# Mutating a nanobody against a Capsulimonas DUF6916 protein

The target, a DUF6916 domain-containing protein from Capsulimonas: MSVTILLSHATAEDFSPLLNTEFSIATDDGGSAQVTLSDVKSVGVAMANARQPFVLTFTGTPGLVLPQRIYRISHPGVNDIEIFIVPIAATAQATTYEAIFS

The starting nanobody, numbered sequentially along its chain: QVQLQESGGGLVQAGGSLRLSCAASGNLFLVISMGWYRQAPGKEREFVASINYRDFTLYADSVKGRFTISRDNAKNTVYLQMNSLKPEDTAVYYCAVIKLARGNPSAVYIYWGQGTQVTVSS

Computed backbone of the complex, before any changes:
Amino acid sequence: MSVTILLSHATAEDFSPLLNTEFSIATDDGGSAQVTLSDVKSVGVAMANARQPFVLTFTGTPGLVLPQRIYRISHPGVNDIEIFIVPIAATAQATTYEAIFS
Amino acid sequence: QVQLQESGGGLVQAGGSLRLSCAASGNLFLVISMGWYRQAPGKEREFVASINYRDFTLYADSVKGRFTISRDNAKNTVYLQMNSLKPEDTAVYYCAVIKLARGNPSAVYIYWGQGTQVTVSS
Repeated sequence: MSVTILLSHATAEDFSPLLNTEFSIATDDGGSAQVTLSDVKSVGVAMANARQPFVLTFTGTPGLVLPQRIYRISHPGVNDIEIFIVPIAATAQATTYEAIFS
Repeated sequence: QVQLQESGGGLVQAGGSLRLSCAASGNLFLVISMGWYRQAPGKEREFVASINYRDFTLYADSVKGRFTISRDNAKNTVYLQMNSLKPEDTAVYYCAVIKLARGNPSAVYIYWGQGTQVTVSS
């Protein structure tokens, strides 16, 4: 069963059930990179006619760091979505990315 | 709207150094990244370096170890220290700022500076 996410109305609660599951990020060479949704965090406060902002954190294997850009991401539980993803850390243990839903 | 002012370009001999600066002004809300691109005559604009809101830095392979990006948040300014310059570094260098579109995680705005010429003679 999959969930349809409309990015303009998406909330942290749309992603919470997907915590600790694997997403595929489409890469320019026609392949993909695998990352795990490791955190969903609400930030700030909701304005009267705006959603509560939130941040997704993805964790990938160490090594090659994906550059920041809009990526198509896939998960069997959701429709494909295109979001801007930013690397925020690269250590010997992991690469870490954020996507901000402002 | 965001305005960008580059400075620090010029003519230098191979092996020399230059330091580029880019000061940002205007509406800086949701700026997530500042960086540098360059464009040599007859070539496409290419990524050089960036620093984002978490201070994570990225470099093109061709400049790793020679260039260093840094920022001064109090001045909304990003710097590119370019060492061990080579003739192939000759290009117009553009400052760029990436700003998130409010409410749409699939959209960003990119603002460009006017560019500053760097010429490296052999």

All structures and binding outcomes here are computed predictions, not assay results.

## Variant 1

The nanobody's Tyr53 (CDR2) mutates to Arg and Asn104 (CDR3) to Ser. Tyr53 hydrogen-bonds to target Glu98 and rests against target Ile100, while Asn104 grazes target Arg51.

The variant ranks far below the starting design, which remains the incumbent, or best so far. No reliable pose emerges. Arginine could pair with glutamate, but may replace the ring's nonpolar contact poorly.

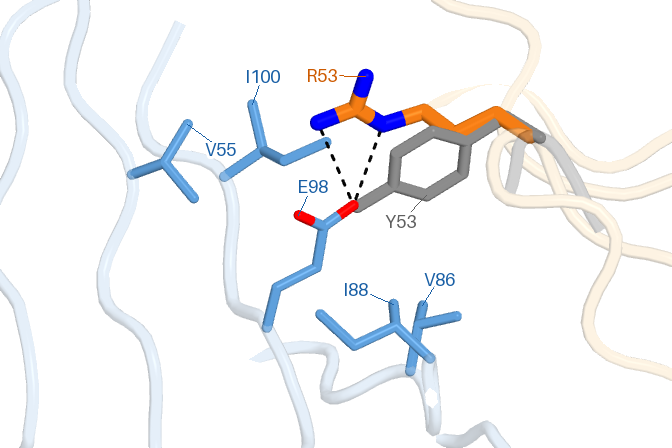
Tyr53 to Arg near target Glu98 and Ile100, with the old side chain gray, the new one orange and target residues blue. In every panel, a dashed line is a polar contact in that particular model; the text follows the consensus of the predictions, so the two can differ.

## Variant 2

Tyr53 becomes Gln, Asn104 again becomes Ser, and Ser106 (CDR3), which hydrogen-bonds to the backbone of target Glu82, becomes Leu.

Predicted affinity decreases sharply, and the model cannot place the nanobody with confidence. Losing the ring is again plausible as a cause, but both variants also share Ser104.

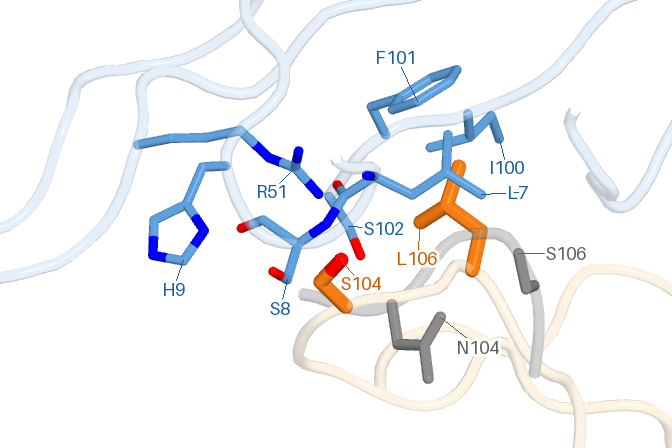
Ser106 to Leu and Asn104 to Ser, overlaid on the incumbent's pose near target Leu7, Arg51 and Phe101.

## Variant 3

Asn52 (CDR2) changes to Asp, and Leu100 and Gly103 (CDR3) to Ala. Asn52 meets target Val86 and hydrogen-bonds to target Pro87's backbone. Leu100 touches target Phe84 and Ile100, and Gly103's backbone hydrogen-bonds to target Arg51 and Ser102.

This combination is much less likely to bind, by the model, and its pose is uncertain. Aspartate lacks asparagine's hydrogen-bond donor and alanine lacks leucine's reach, so several losses may add up.

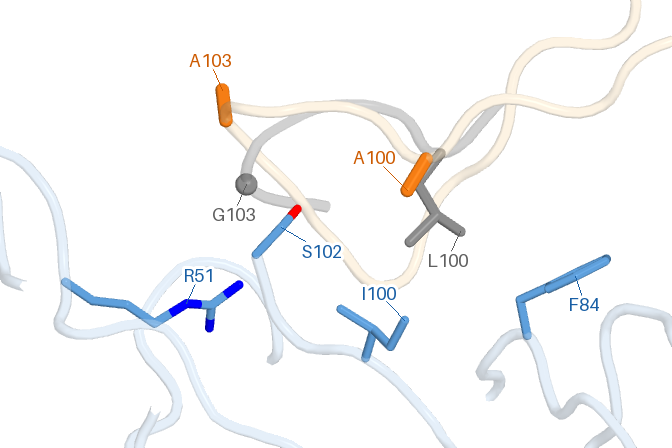
Gly103 to Ala and Leu100 to Ala, overlaid on the incumbent's pose near target Arg51, Phe84, Ile100 and Ser102.

## Variant 4

In CDR3, Ile98 becomes Tyr, Ala101 becomes Asn and Pro105 becomes Met. Ile98 contacts target Phe84, and Ala101 brushes target Ser102. Pro105 nestles among target Leu7, Ile83 and Phe101, with a main-chain hydrogen bond to target Phe84.

The variant ranks lower. Tyr98 only skims target Gln68, Asn101 holds no contact, and Met105 lies against target Ile100 and Phe101. Losing both links to target Phe84 probably hurts.

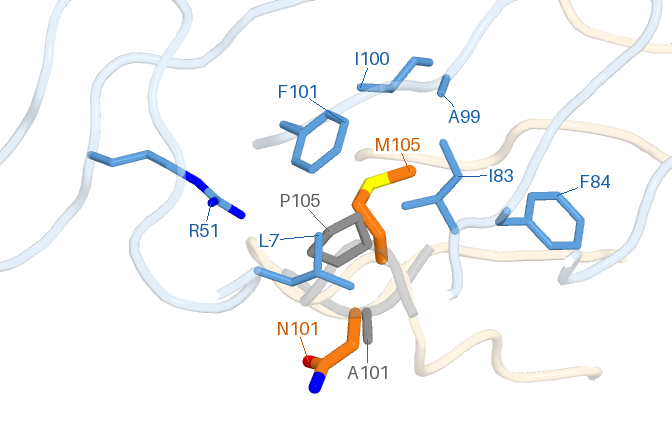
Pro105 to Met and Ala101 to Asn, with target Leu7, Ile83, Phe84, Ile100 and Phe101.

## Variant 5

Ser50 (CDR2), at the edge of target Gln68, mutates to Val. Val108 (CDR3), against target Phe84, mutates to Tyr.

Predicted affinity increases, making this the incumbent. Val50 stays marginal, while Tyr108 covers target Ile70 as well as Phe84. Broader hydrophobic contact may explain the gain, although neither mutation is tested alone.

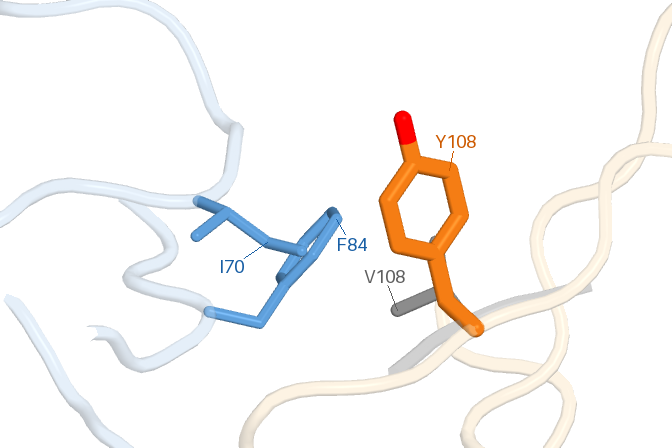
Val108 to Tyr beside target Ile70 and Phe84.

## Variant 6

In CDR2, Arg54 becomes Gly and Leu58 becomes Asp. Arg54 lies along target Ile88 and forms a salt bridge with target Glu98; Leu58 touches target Val65.

The pair is predicted to weaken binding greatly, leaving no dependable pose. Glycine cannot form the salt bridge, and aspartate likely suits a nonpolar neighbor badly.

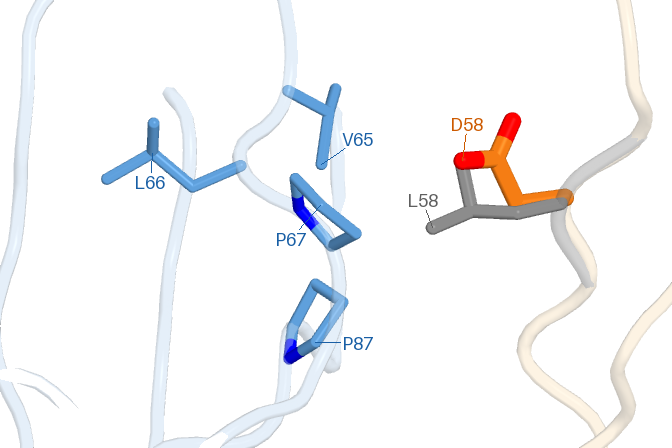
Leu58 to Asp, overlaid on the incumbent's pose near target Val65, Pro67 and Pro87.

## Variant 7

The mutations are Ser33 to Val (CDR1), and Val50 to Pro and Phe56 to Leu (CDR2). Ser33 hydrogen-bonds to target Gln68, which Val50 grazes. Phe56 spans target Val65, Pro87, Ile88, Ala89 and Ala90.

The variant ranks far lower. Val33 touches target Gln68 without a hydrogen bond, Pro50 remains peripheral, and Leu56 misses target Val65 and Ala90. Leucine seems too small for this patch, and proline may strain the nanobody's strand.

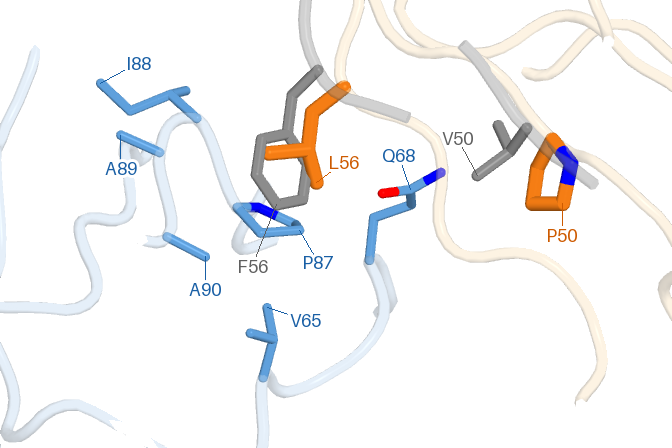
Phe56 to Leu and Val50 to Pro, with target Val65, Gln68 and Pro87 through Ala90.

## Variant 8

Arg54, the partner of target Glu98, becomes Pro. Phe56, covering the patch around target Pro87, becomes Ser.

By the model, binding is far less likely, and no trustworthy pose is found. Removing both a charge pair and a broad nonpolar surface probably leaves CDR2 little grip.

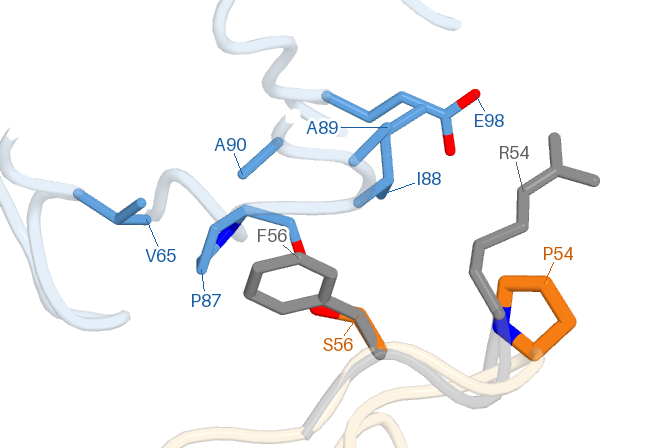
Phe56 to Ser and Arg54 to Pro, overlaid on the incumbent's pose near target Pro87, Ile88 and Glu98.

## Variant 9

Ile32 (CDR1) mutates to Val, Val50 returns to Ser, and Ser106 mutates to Gly. Ile32 leans on target Phe84, Val50 skims target Gln68, and Ser106 hydrogen-bonds to target Glu82's backbone.

This variant ranks higher and becomes the incumbent. All three new residues touch lightly: Val32 at target Phe84 and Ile100, Ser50 at target Gln68, and Gly106 at target Leu7, Ile70, Glu82 and Ile83. These contacts do not explain the gain, though glycine might let CDR3 settle more comfortably.

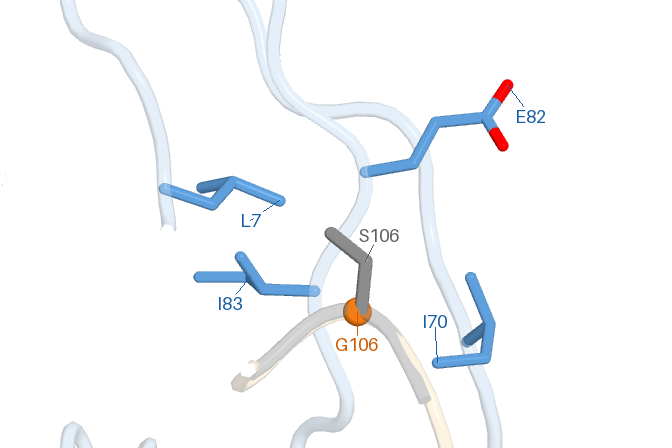
Ser106 to Gly among target Leu7, Ile70, Glu82 and Ile83.

## Variant 10

Gly103, whose backbone bonds to target Arg51 and Ser102, becomes Tyr. Tyr108, covering target Ile70 and Phe84, becomes Gly.

Predicted affinity decreases. Tyr103 keeps the bond to target Arg51 but merely rests against target Ser102. Gly108 makes no lasting contact, and the nanobody's Leu100 loses target Ile100. Thinner hydrophobic coverage is a likely cost.

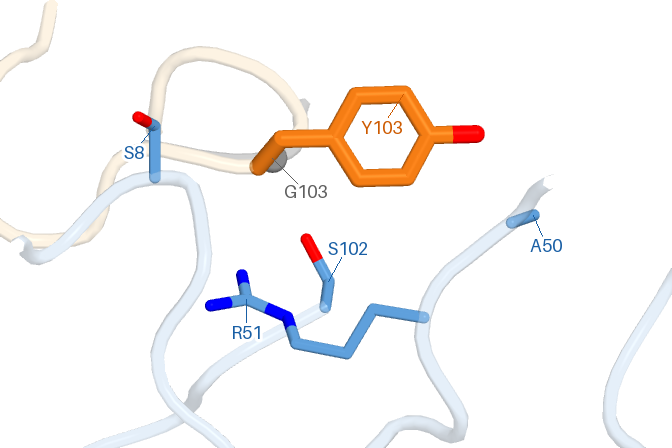
Gly103 to Tyr near target Arg51 and Ser102.

## Variant 11

Ser50 changes to Glu and Asn104 to Arg. Both make only glancing contacts, Ser50 with target Gln68 and Asn104 with target Leu7 and Arg51.

The result ranks much lower. Glu50 touches and hydrogen-bonds to target Gln68, and Gly103 gains a main-chain bond to target Ser102. However, Arg104 finds no steady partner and Pro105 loses target Ile83. Burying glutamate, or bringing arginine near target Arg51, may cost more than the new bonds return.

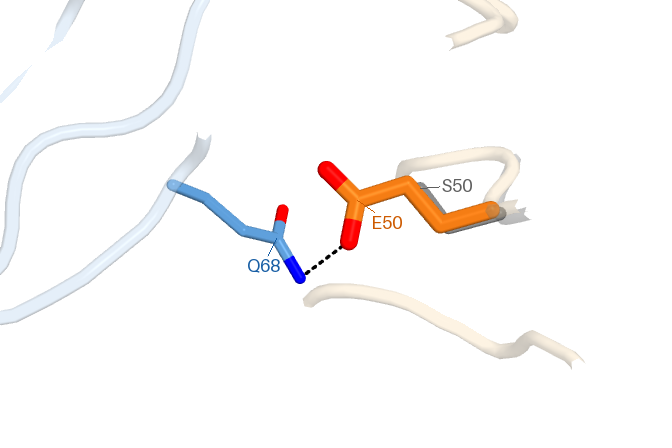
Ser50 to Glu beside target Gln68.

## Variant 12

In CDR3, Ile98, against target Phe84, becomes Leu, and Ala107, brushing target Ile70, becomes Pro.

These mutations are predicted to weaken binding severely. Leu98 still meets target Phe84, while Pro107 holds no contact. Hydrogen bonds to target Ser102 and Arg51 pass from Gly103 to the backbones of the nanobody's Arg102 and Asn104, and its Leu30 loses target Ser102. This suggests a reshaped loop, perhaps forced by proline.

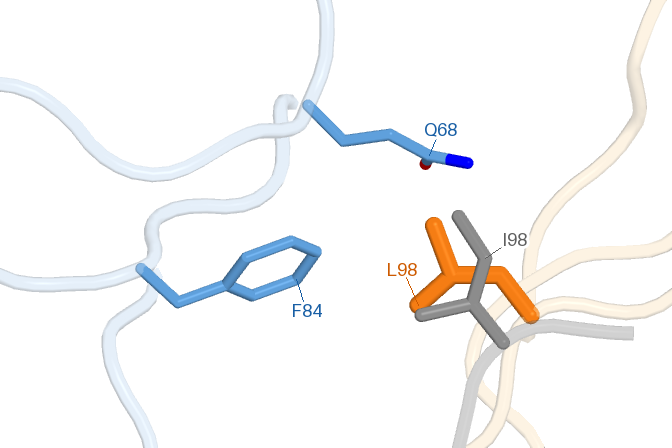
Ile98 to Leu with target Gln68 and Phe84.

## Variant 13

Asn52 mutates to Lys and Ile98 to Ala. Asn52 engages target Val86 and Pro87's backbone; Ile98 sits against target Phe84.

Predicted affinity decreases steeply, and the pose is unresolved. Lysine may be too long for asparagine's niche, and alanine too short to reach the target's ring.

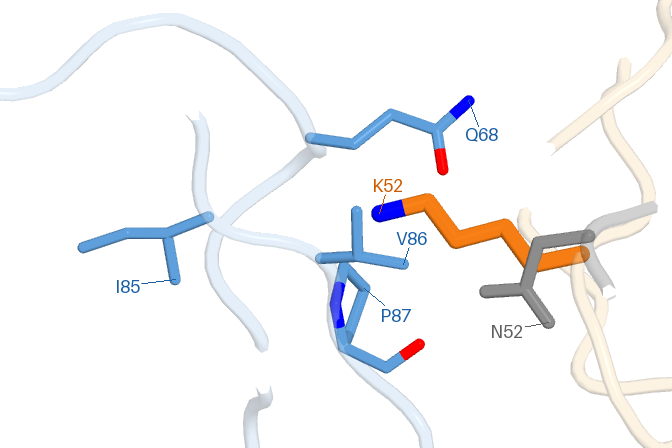
Asn52 to Lys, overlaid on the incumbent's pose near target Val86 and Pro87.

## Variant 14

Ser50, just within reach of target Gln68, becomes Tyr. Phe56, spanning target Val65 and Pro87 through Ala90, becomes Arg.

The variant is less likely to bind, by the model. Tyr50 lies against target Gln68 and hydrogen-bonds to its backbone, but Arg56 retains only target Ile88 and Ala89. The new bond apparently cannot offset the lost aromatic coverage.

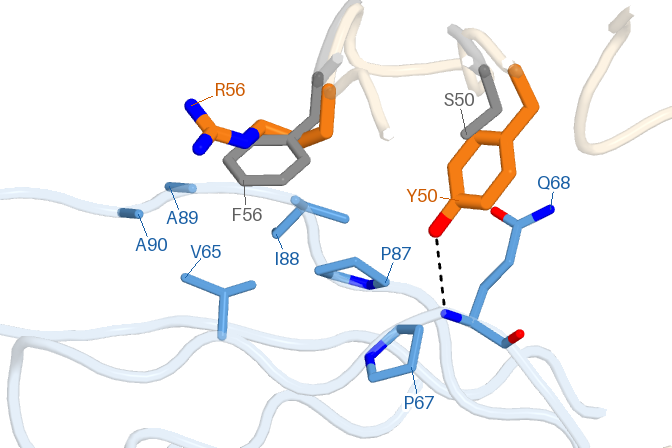
Phe56 to Arg and Ser50 to Tyr, with target Val65, Gln68 and Pro87 through Ala90.

## Variant 15

Val32 changes to Met and Tyr108 back to Val. Val32 grazes target Phe84 and Ile100, while Tyr108 covers target Ile70 and Phe84.

The pair is predicted to strengthen binding and is the new incumbent. Met32 now presses against target Phe84 and Ile100, and Val108 keeps both of tyrosine's partners. Methionine's longer, flexible chain probably fills space that valine leaves open, while position 108 evidently needs no ring.

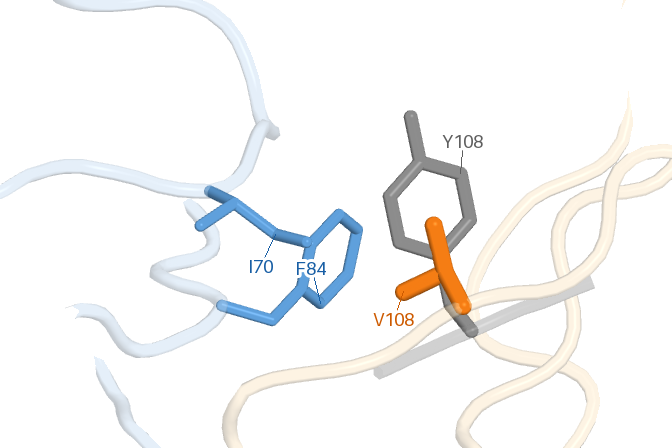
Tyr108 to Val beside target Ile70 and Phe84.

## Variant 16

Leu100, against target Phe84 and Ile100, becomes Ala. Gly106, lightly touching target Leu7, Ile70 and Glu82 through Phe84, becomes Leu.

The variant falls far below the incumbent in rank. Ala100 loses contact, and although Leu106 meets target Leu7 and Glu82, Pro105 loses target Leu7 and Ile83. Gly103's bond to target Ser102 also goes. Bulk at 106 may lift the loop away while alanine leaves a gap.

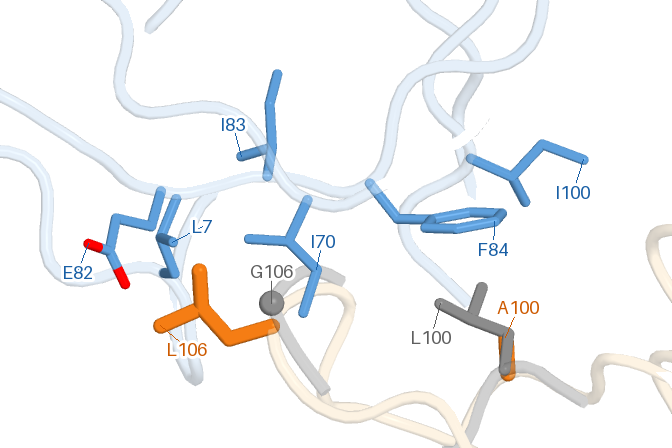
Gly106 to Leu and Leu100 to Ala, with target Leu7, Glu82, Ile83, Phe84 and Ile100.

## Variant 17

In CDR3, Arg102 becomes Tyr, Gly103 becomes Gln and Pro105 becomes Phe. Arg102 brushes target Ser102, and Gly103 bonds to target Arg51 and Ser102. Pro105 fits among target Leu7, Ile83 and Phe101, bonding to target Phe84's backbone.

Predicted affinity decreases. Tyr102 rests on target Ser102, Gln103 makes only faint contacts, and Phe105 lies against target Arg51, Phe101 and Ser102. The backbone bonds at 103 and 105 vanish, Leu30 loses target Ser102, and Met32 loses target Ile100. Larger side chains seem to displace the loop.

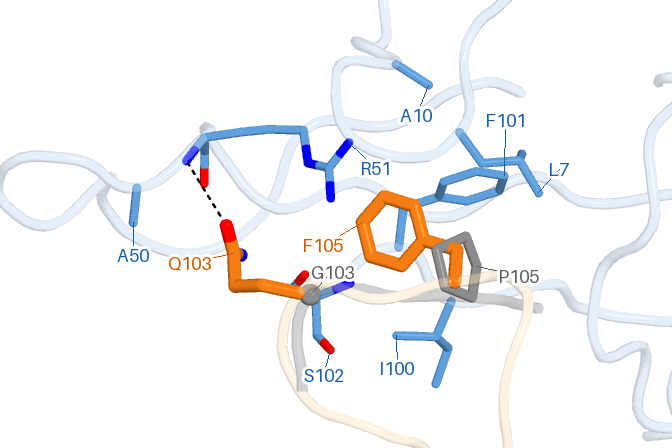
Pro105 to Phe and Gly103 to Gln, with target Leu7, Arg51, Phe101 and Ser102.

## Variant 18

Asn52, which meets target Val86 and bonds to Pro87's backbone, mutates to Met. Ala101, skimming target Ser102, mutates to Leu.

The model finds binding much less likely. The nanobody adopts a different pose, where Met52 grazes target Val65 and Ala90 and Leu101 has no stable partner. Asparagine's compact amide may help hold CDR2 in register.

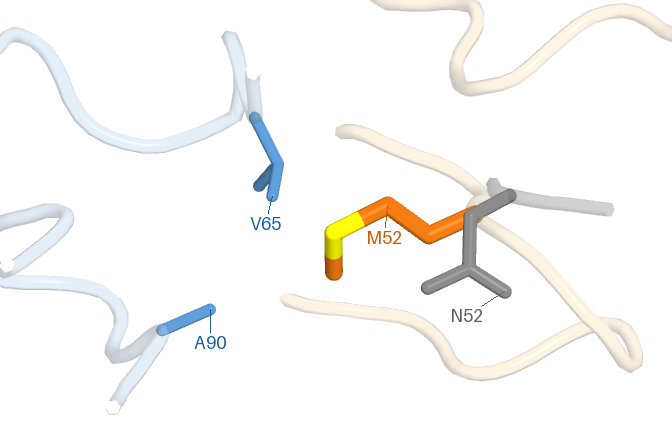
Asn52 to Met near target Val65 and Ala90, with the old nanobody overlaid on the new pose.

## Variant 19

Tyr53 becomes Lys, Arg54 becomes Asn and Gly106 becomes Tyr. Tyr53 touches target Val86 and Ile100, Arg54 touches target Ile88, and both bond to target Glu98. Gly106 lies loosely beside target Leu7, Ile70 and Glu82 through Phe84.

The variant ranks far lower, with no convincing pose. Disrupting both partners of target Glu98 while crowding position 106 could account for this.

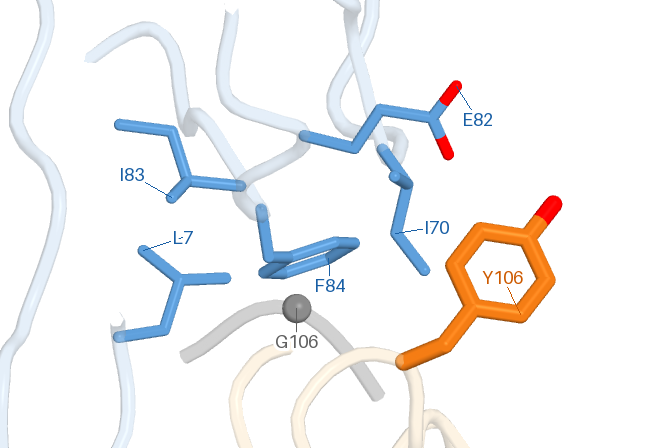
Gly106 to Tyr, overlaid on the incumbent's pose near target Leu7, Ile70 and Glu82 through Phe84.

## What the predictions favor

Variant 15 is the best overall, ranking far above the start with a confidently predicted interface. Its only net mutations are Ile32 to Met and Ser106 to Gly.

Final sequence: QVQLQESGGGLVQAGGSLRLSCAASGNLFLVMSMGWYRQAPGKEREFVASINYRDFTLYADSVKGRFTISRDNAKNTVYLQMNSLKPEDTAVYYCAVIKLARGNPGAVYIYWGQGTQVTVSS

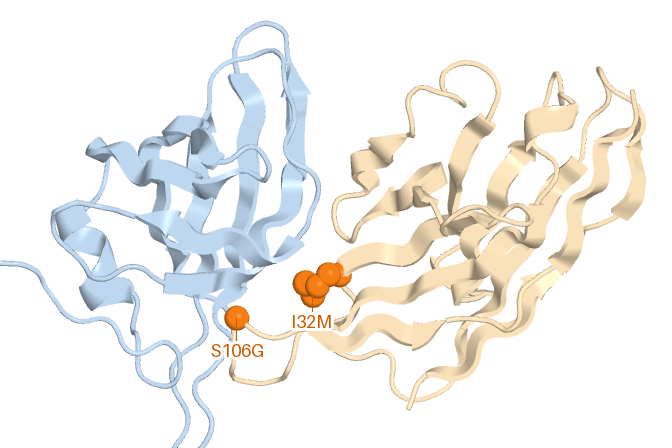
The final complex, with the target pale blue, the nanobody pale orange and side chains that differ from the start as orange spheres.

Every variant combines mutations, so single-position preferences are inferences. The predictions favor hydrophobic coverage of the target's strands: the nanobody's Met32, Ile98, Leu100 and Val108 surround target Phe84 and extend to target Ile70 and Ile100. Position 108 accommodates either valine or tyrosine.

In CDR2, they favor Asn52's amide for target Pro87's backbone, aromatic Tyr53 and cationic Arg54 for target Glu98, and Phe56's broad ring across target Val65 and Pro87 through Ala90. Leu58 adds nonpolar contact, and small residues suit position 50 beside target Gln68.

In CDR3, they favor Gly103, Pro105 and Gly106, a compact set that appears to let the backbone bond to target Arg51, Ser102 and Phe84. They disfavor bulk at these positions, side chains too short to reach target Phe84, charges against nonpolar patches, and extra hydrogen bonds that come at the expense of existing hydrophobic contacts.